# Reading a Nanobody Interface on Bacterial Gluconokinase

## The starting design and how it sits

The target is a bacterial gluconokinase, an enzyme that phosphorylates gluconate; the sequence here may be one domain of it. Every structure and every binding outcome below is computed, not measured.

Target sequence: MGVCGSGKTTIGRLLAKRLEWAFLEADTFHLSEARRRMAQGKPLDEADRGPWIGRIAEALAAQVARREDTVLACSALRAIHRDRLARVAGGGWHVVHLSGAPELIAERLRERRDHYAGPELLESQLATLESPKDAQNLSIDQSPEALVESIASWLDEESSPT

The binder is a nanobody, numbered sequentially along its chain rather than by an antibody scheme.

Starting design: QVQLQESGGGLVQAGGSLRLSCAASGGDVIFGLSGWFRQAPGKEREFVAASDYYEGETYYADSVRGRFTISRDNAKNTVYLEMNSLKPEDTAVYYCAASLAFTDKYARRGIYDFWGQGTQVTVSS

Predicted structure:
Amino acid sequence: MGVCGSGKTTIGRLLAKRLEWAFLEADTFHLSEARRRMAQGKPLDEADRGPWIGRIAEALAAQVARREDTVLACSALRAIHRDRLARVAGGGWHVVHLSGAPELIAERLRERRDHYAGPELLESQLATLESPKDAQNLSIDQSPEALVESIASWLDEESSPT
Amino acid sequence: QVQLQESGGGLVQAGGSLRLSCAASGGDVIFGLSGWFRQAPGKEREFVAASDYYEGETYYADSVRGRFTISRDNAKNTVYLEMNSLKPEDTAVYYCAASLAFTDKYARRGIYDFWGQGTQVTVSS
């Protein structure tokens, strides 16, 4: 998880490839209208987030039913939304929080050519962020390879016999 | 409901070319993985090609590598299969498939969320 520009999609894809797991991209579950609003720099409101999380939860439930290990790249800024996804996932739910200095994130957003995310969307997401307690917290001031190996090692430790 | 519709099939002479298209309708969905499968009469459905949403990876069956090219138009949520140097053994019903999840694992396994109805490709000698 993480705010826009934190690298959750890049790291999530690399991690899924490293683990040979499925990958779900939460941004593909936005409706066209919500995507258009975000492209204009407007943040999601709670009326948008609830149904969006619901669609992701349905896709995750399908992966659980297939017994397919899955990496989900999702901002998941609210604890209530993470709890909803956790209930669907059941056992083996792990959260990785990608974080960094707002200046670093803002610079990465400016370098992207897909749209002008702007300080408004980042500021809104930072204000919405409810930091997870039971997550691996990782600074994005590391290489993607270092981040992926840190997560993979942590997942091995979490799955160790007790 | 999401529906996938194939087009561009038909009859072609050996050595010829065809371009298949797969358009999505009935939903506001961006697919993580899109692919093509084919089934000849009396045979099992086989993997042909796949492409993920992030243009880092394309996947091909050995039997079509170098002759077929998969591509995507993400703005239109449309997937294409350019088929060149066609052979009689390429004759089959070609199916479009799409999945919300991304992996090599799904690309070749035929475990996709949505399937088209198929389009016939016939290659004459």
């Amino acid at each position: 998880m993480g705010v826009c520009g934190s690298g959750k999609t890049t790291i999530g894809r690399l991690l899924a490839k490293r683990l040979e797991w499925a990958f779900l991209e939460a941004d593909t579950f936005h409706l066209s209208e919500a995507r258009r609003r975000m492209a204009q720099g407007k943040p999601l409101d709670e009326a948008d987030r609830g149904p969006w999380i619901g669609r992701i939860a349905e896709a995750l439930a399908a992966q659980v039913a297939r017994r397919e290990d899955t990496v989900l790249a999702c901002s998941a800024l609210r604890a209530i939304h993470r709890d909803r996804l956790a209930r669907v996932a059941g056992g083996g739910w792990h959260v990785v929080h990608l974080s960094g200095a707002p200046e670093l994130i803002a610079e990465r957003l400016r370098e992207r050519r897909d749209h002008y995310a702007g300080p408004e969307l980042l500021e809104s997401q930072l204000a919405t962020l409810e930091s997870p307690k039971d997550a691996q917290n990782l600074s994005i001031d590391q290489s993607p390879e270092a981040l992926v190996e840190s997560i993979a090692s942590w997942l091995d430790e979490e799955s160790s016999p007790t | 409901q999401v529906q996938l519709q194939e087009s561009g099939g038909g009859l072609v002479q050996a050595g010829g070319s065809l371009r298949l298209s797969c358009a999505a309708s009935g939903g506001d969905v961006i697919f993580g993985l899109s692919g093509w499968f084919r089934q000849a009469p009396g045979k099992e459905r086989e993997f042909v090609a796949a492409s993920d949403y992030y243009e880092g990876e394309t996947y091909y069956a050995d039997s079509v590598r170098g002759r077929f090219t998969i591509s995507r138009d993400n703005a239109k949520n449309t997937v294409y299969l350019e088929m060149n140097s066609l052979k009689p053994e390429d004759t089959a019903v070609y199916y479009c498939a799409a999945s919300l999840a991304f992996t090599d694992k799904y690309a070749r396994r035929g475990i996709y969320d949505f399937w088209g109805q198929g389009t016939q490709v016939t290659v004459s000698s």

Its three loops share the work. In CDR1, Asp28 hydrogen-bonds to target Ser32 and forms a salt bridge with target Arg35, while Ile30 packs on Thr28 and Arg35. In CDR2, Asp52 pairs with target Arg13 and Glu57 with target Lys17, and Tyr53 and Tyr54 add packing. CDR3 lies along the target strand Ala22 to Leu24: Phe102 shares a backbone hydrogen bond with Phe23, with Leu100, Ala101 and Thr103 packing nearby. Lys105 and Asp113 form salt bridges with target Glu68 and Arg66.

This design is the first baseline. Each variant is compared with the baseline of the moment, and replaces it only if predicted to bind better.

## The CDR3 tip and its charged neighbors

What is the predicted binding verdict on Ala101 to Leu? Unfavorable: weaker binding is expected, and the baseline stays. Ala101 is a small side chain resting on target Leu24. The model finds no trustworthy pose for the variant, so its new contacts can't be read. One inference is that the longer Leu is too bulky for this spot.

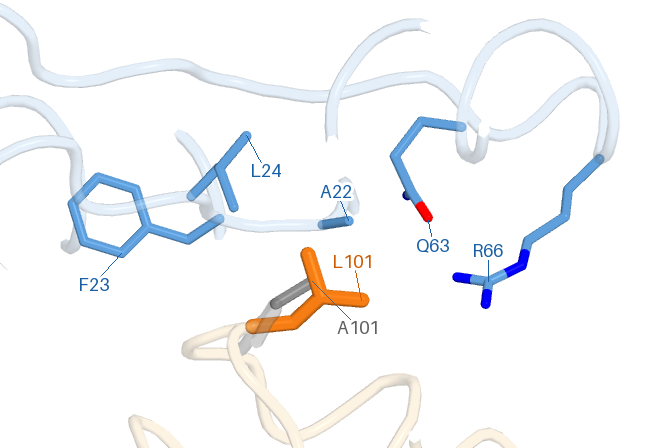
Ala101 to Leu, with the old side chain gray, the new one orange and target residues including Phe23 and Leu24 blue. The close-ups each come from a single predicted structure, whose polar contacts are dashed; the description keeps to bonds found in a majority of the models.

If the binder carried Thr103 to Ile and Asp113 to Arg together, would its predicted binding get stronger? No, it would weaken, so neither replacement is kept. In the baseline, Thr103 packs on target Trp21 and Ala22, and Asp113 pairs with target Arg66. The variant yields no reliable pose. Arg113 would probably set positive charge against positive Arg66, but the two replacements can't be judged separately.

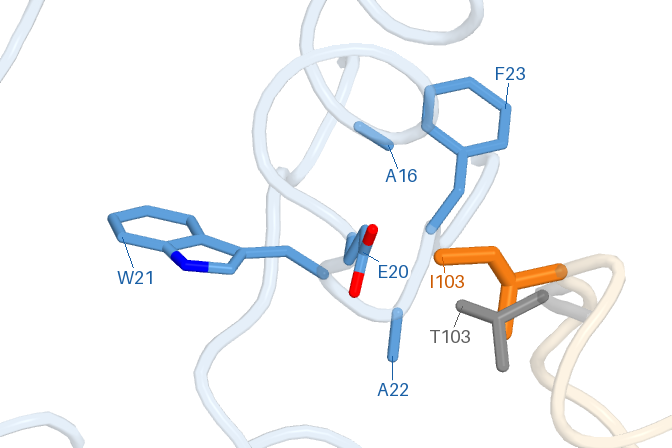
Thr103 to Ile beside target residues Trp21 and Ala22.

When you have a moment, how does the variant with Glu57 to Asp and Lys105 to Arg compare with the baseline in predicted affinity? It matches closely, and the baseline is unchanged. Asp57, one carbon shorter, loses the salt bridge with target Lys17. Arg105 keeps the one with Glu68, and its side chain adds a hydrogen bond to the backbone of Glu20. Perhaps the gain offsets the loss.

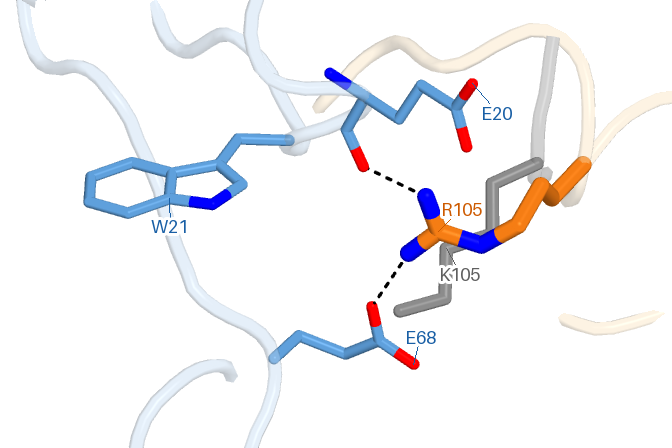
Lys105 to Arg beside target residues Glu20, Trp21 and Glu68.

## From CDR1 to the outer side of CDR3

What is the predicted verdict on Asp28 to Tyr with Ala101 to Ile? Unfavorable: binding is expected to weaken, and the baseline holds. Asp28 is the CDR1 residue bound to target Ser32 and Arg35; Ala101 sits on Leu24. Again no pose is dependable enough to show what replaces those contacts. Tyr has no negative charge to offer Arg35, a likely cost, though Ile101 may share the blame.

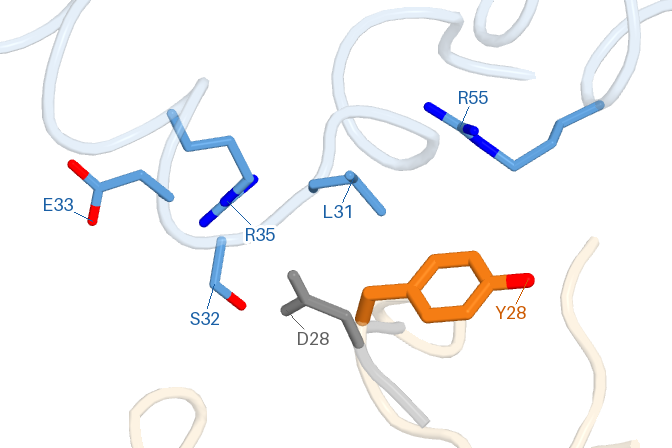
Asp28 to Tyr beside target residues Leu31, Ser32 and Arg35.

If the binder carried Arg109 to Glu, would its predicted binding get stronger? Yes, by a large margin, and this variant becomes the baseline. Yet neither Arg109 nor Glu109 holds a steady contact with the target. The changes appear elsewhere: the backbone of neighboring Gly110 now hydrogen-bonds to target Arg66, and Tyr54 trades Thr9 for Phe23 and Thr28. These contacts don't fully explain so large a gain.

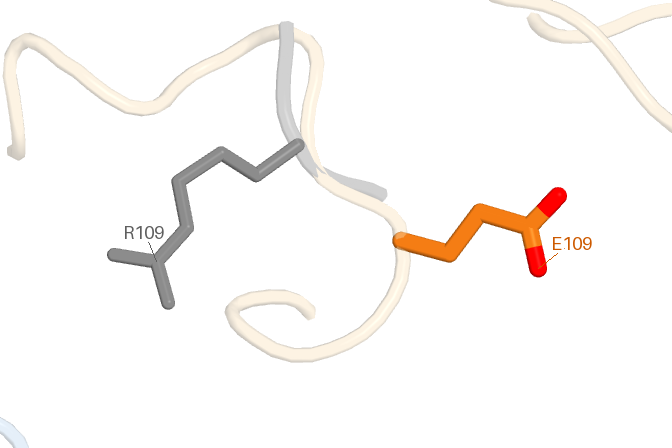
Arg109 to Glu, with no target residue close enough to be drawn.

## Two aromatic residues on the strand

When you have a moment, how does the variant with Tyr54 to Phe and Phe102 to Trp compare with the baseline in predicted affinity? It outperforms it, and both replacements are carried forward. Phe54 keeps all of Tyr54's packing, on target Arg13, Phe23, Glu25 and Thr28. Trp102 keeps the backbone hydrogen bond with Phe23 and adds packing on Phe23 and Lys17. Trp's larger aromatic surface plausibly helps, but the pair was tested only together.

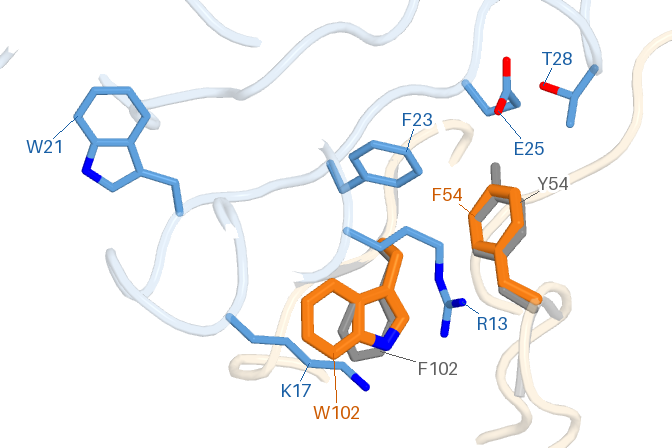
Tyr54 to Phe and Phe102 to Trp beside target residues including Lys17, Phe23 and Thr28.

## The far arm of CDR3, near Glu68 and Arg66

What is the predicted verdict on Lys105 to Gly with Ile111 to Glu? Strongly unfavorable: much weaker binding is expected, and the baseline stays. Gly105 has no side chain to pair with target Glu68, and Glu111 brings a second negative charge close to it, where Ile111 made only light contact. Repulsion there is a reasonable inference. Arg108 also loses its salt bridge with Glu68, Glu55 its bridge to Lys17, and Tyr112 its backbone hydrogen bond to Arg66.

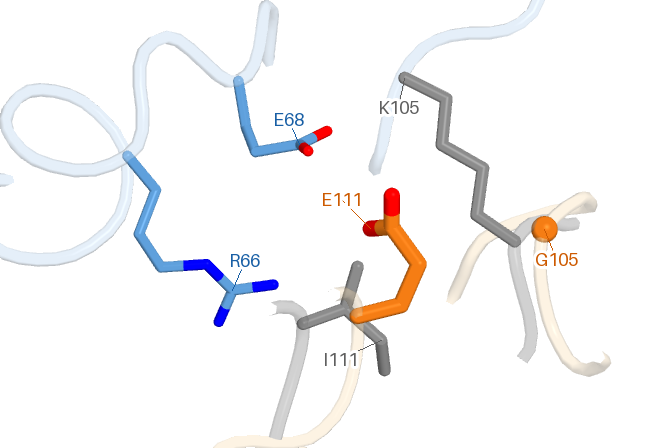
Lys105 to Gly and Ile111 to Glu beside target residues Arg66 and Glu68.

If the binder carried Gly110 to Glu and Tyr112 to Arg, would its predicted binding get stronger? No, it would weaken, and the baseline is retained. Both positions reach target Arg66 through backbone hydrogen bonds, and both bonds disappear. Lys105 shifts from Glu68 to Glu20, and Arg108 lets go of Glu68. The lost grip on Arg66 may matter, but the contacts don't say which replacement does the harm.

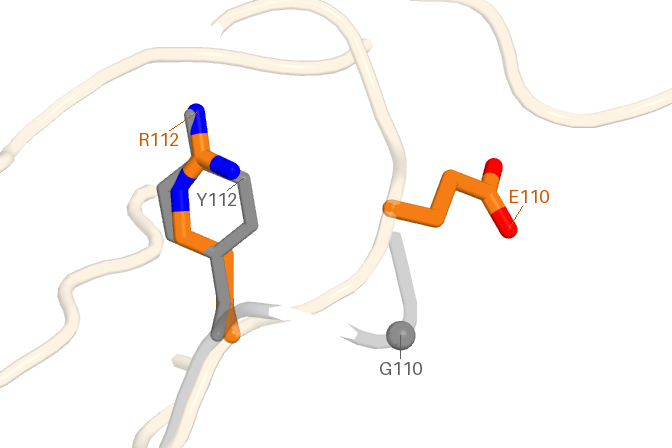
Gly110 to Glu and Tyr112 to Arg, with no target residue close enough to be drawn.

When you have a moment, how does the variant with Leu100 to Tyr and Ile111 to Val compare with the baseline in predicted affinity? There is no real difference, so the baseline remains. Tyr100 still packs on target Phe29 and also reaches Ala59. Val111, like Ile111, only grazes Arg66 and Glu68. Both replacements keep the existing contacts, which fits the flat result.

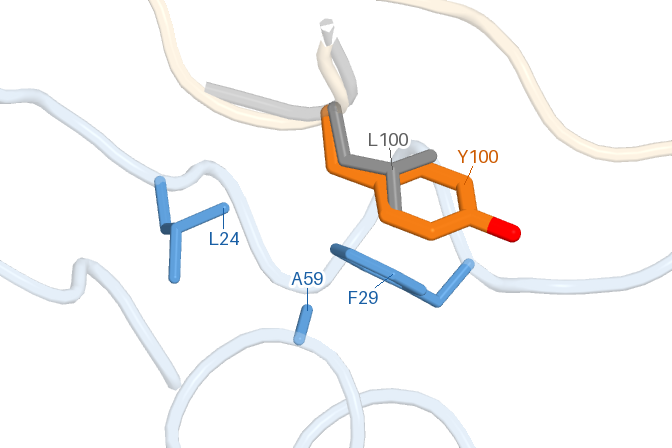
Leu100 to Tyr beside target residues Phe29 and Ala59.

What is the predicted verdict on Arg108 to Met with Tyr112 to Asp? Strongly unfavorable: binding is expected to fall sharply, and neither is adopted. Uncharged Met108 can't form Arg108's salt bridge with target Glu68. Asp112 loses the backbone hydrogen bond to Arg66 and touches that residue only lightly. Lys105 and Gly110 lose their holds on Glu68 and Arg66 too, so the whole arm seems to loosen.

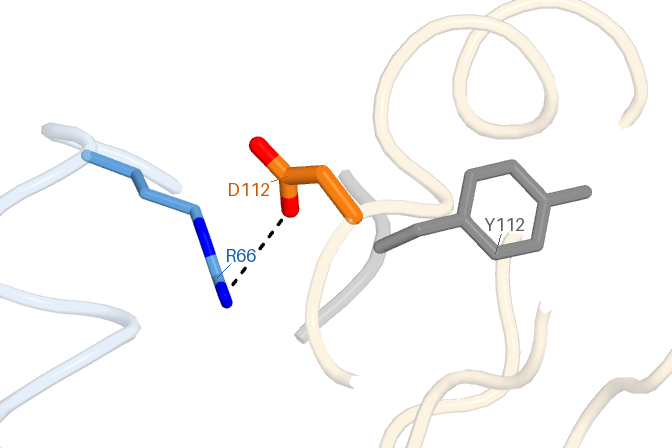
Tyr112 to Asp beside target residue Arg66.

If the binder carried Arg108 to Ile and Ile111 to Tyr, would its predicted binding get stronger? No, it would weaken greatly, and the baseline stands. Tyr111 does pack on target Glu68, but Ile108 has no charge with which to pair with it. Thr103 also leaves Ala22, and Tyr112 loses its backbone hydrogen bond to Arg66. The added packing apparently doesn't make up for these losses.

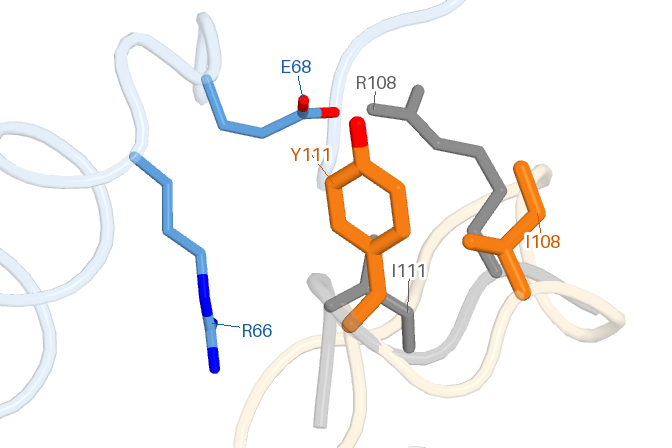
Arg108 to Ile and Ile111 to Tyr beside target residues Arg66 and Glu68.

When you have a moment, how does the Gly110 to Asp variant compare with the baseline in predicted affinity? It is about equal, and the baseline is kept. The hydrogen bond to target Arg66 comes from the backbone of residue 110, and it survives the replacement. Tyr53 gains packing on Thr28. With that bond intact, the new side chain seems to matter little.

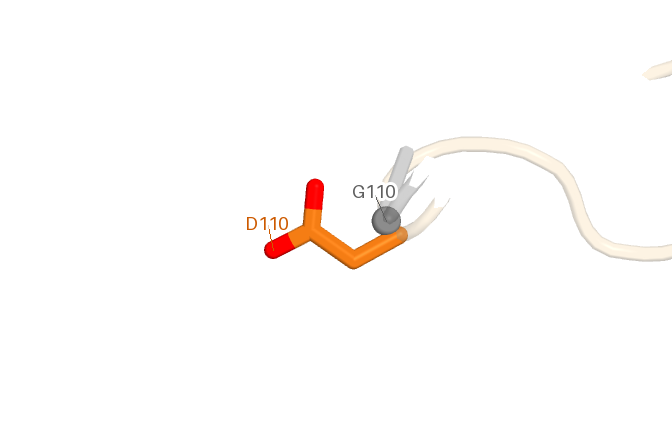
Gly110 to Asp, with no target residue close enough to be drawn.

## CDR1, CDR2 and the edge of the strand

What is the predicted verdict on Asp28 to Tyr with Glu55 to Arg? Strongly unfavorable: much weaker binding is expected, and the baseline stays. Tyr28 only brushes the target where Asp28 held Ser32 and Arg35. Glu55 had bridged target Arg13 and Lys17; Arg55 instead places positive charge near Lys17, a likely source of repulsion. Trp102 also loses its packing on Lys17 and Phe23.

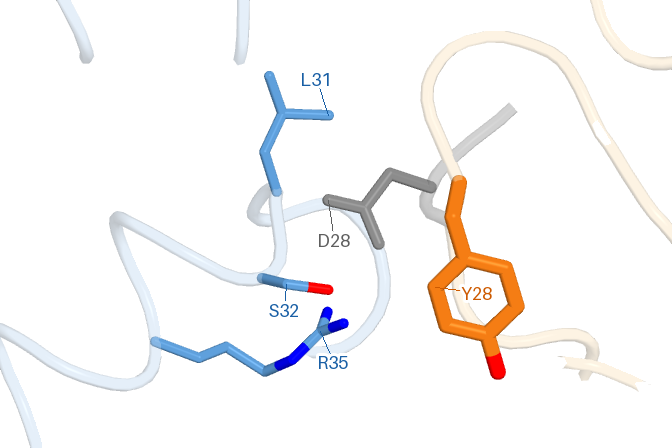
Asp28 to Tyr beside target residues Leu31, Ser32 and Arg35.

If the binder carried Ile30 to Tyr and Phe54 to Met, would its predicted binding get stronger? No, it would weaken, and the baseline is unchanged. Tyr30 still packs on target Thr28 and Arg35 but loses a backbone hydrogen bond with Thr28. Met54 keeps only Arg13, giving up Phe23, Glu25 and Thr28. Losing the flat aromatic ring is a plausible cost, though position 30 may contribute.

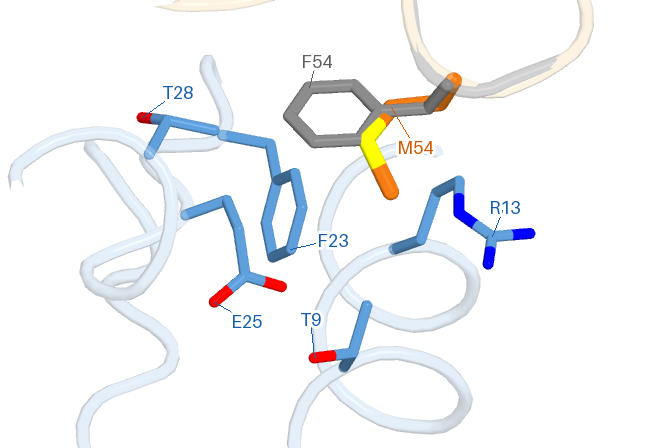
Phe54 to Met beside target residues including Arg13, Phe23 and Thr28.

When you have a moment, how does the variant with Gly32 to Ser and Asp104 to Leu compare with the baseline in predicted affinity? It outperforms it, and both replacements are adopted. Ser32 lightly touches target Thr28. Leu104 packs on Glu20, where Asp104 made no steady contact; removing a negative charge near Glu20 may help. The gain comes even though Arg108 loses its salt bridge with Glu68, and the two replacements remain unseparated.

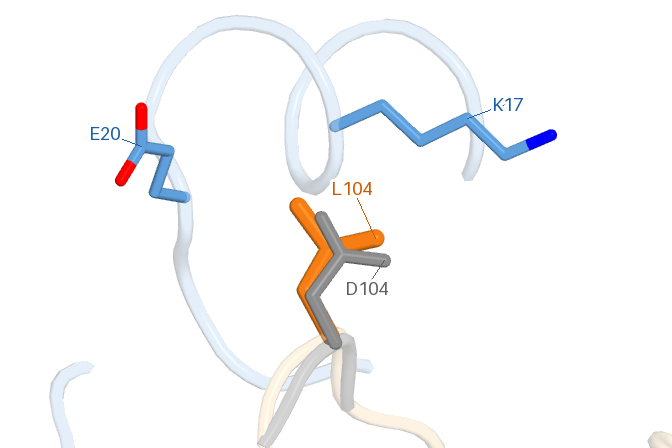
Asp104 to Leu beside target residues Lys17 and Glu20.

## The design that emerges

This last variant is the best overall, and is predicted to bind far better than the starting design. It carries Gly32 to Ser, Tyr54 to Phe, Phe102 to Trp, Asp104 to Leu and Arg109 to Glu.

Final design: QVQLQESGGGLVQAGGSLRLSCAASGGDVIFSLSGWFRQAPGKEREFVAASDYFEGETYYADSVRGRFTISRDNAKNTVYLEMNSLKPEDTAVYYCAASLAWTLKYAREGIYDFWGQGTQVTVSS

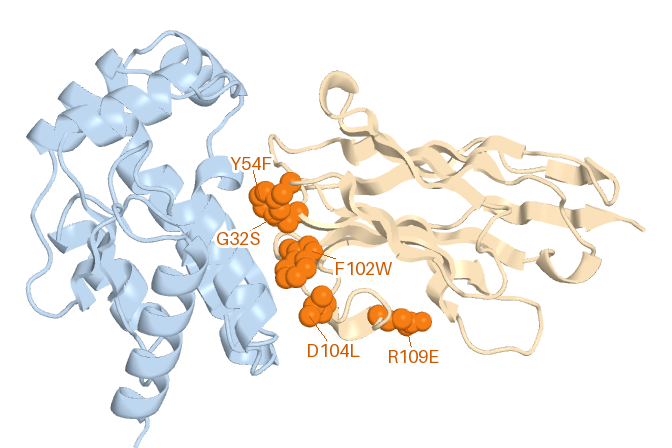
The whole final complex, with the target pale blue, the binder pale orange and the side chains that differ from the start as orange spheres.

## What this target wants from a binder

The predictions favor a CDR3 that lies along the target strand, with an aromatic residue at 102 (Trp in the best design) over Phe23 and Lys17. Position 101 seems to want something small: both variants with a bulkier residue there fare worse, one of them on that replacement alone. Position 54 suits an aromatic ring, Tyr or Phe, more than Met, although Met was tried only alongside another replacement.

Charge should complement the target. Acidic residues at 28, 52, 55 and 113 face its Arg35, Arg13, Lys17 and Arg66, and the variants that replace 28, 55 or 113 are all predicted to be weaker. Near Glu68, a positive residue at 105 looks useful, Lys or Arg alike, and a negative one at 111 looks risky. Arg108 is less clear: replacing it accompanies large losses, yet the best design does without its salt bridge.

At 110, keeping the backbone hydrogen bond to Arg66 appears to matter more than the side chain. Leu or Tyr serves at 100. Glu109 brings the clearest single gain, a reminder that a residue without a direct contact can still matter for reasons the contacts don't show.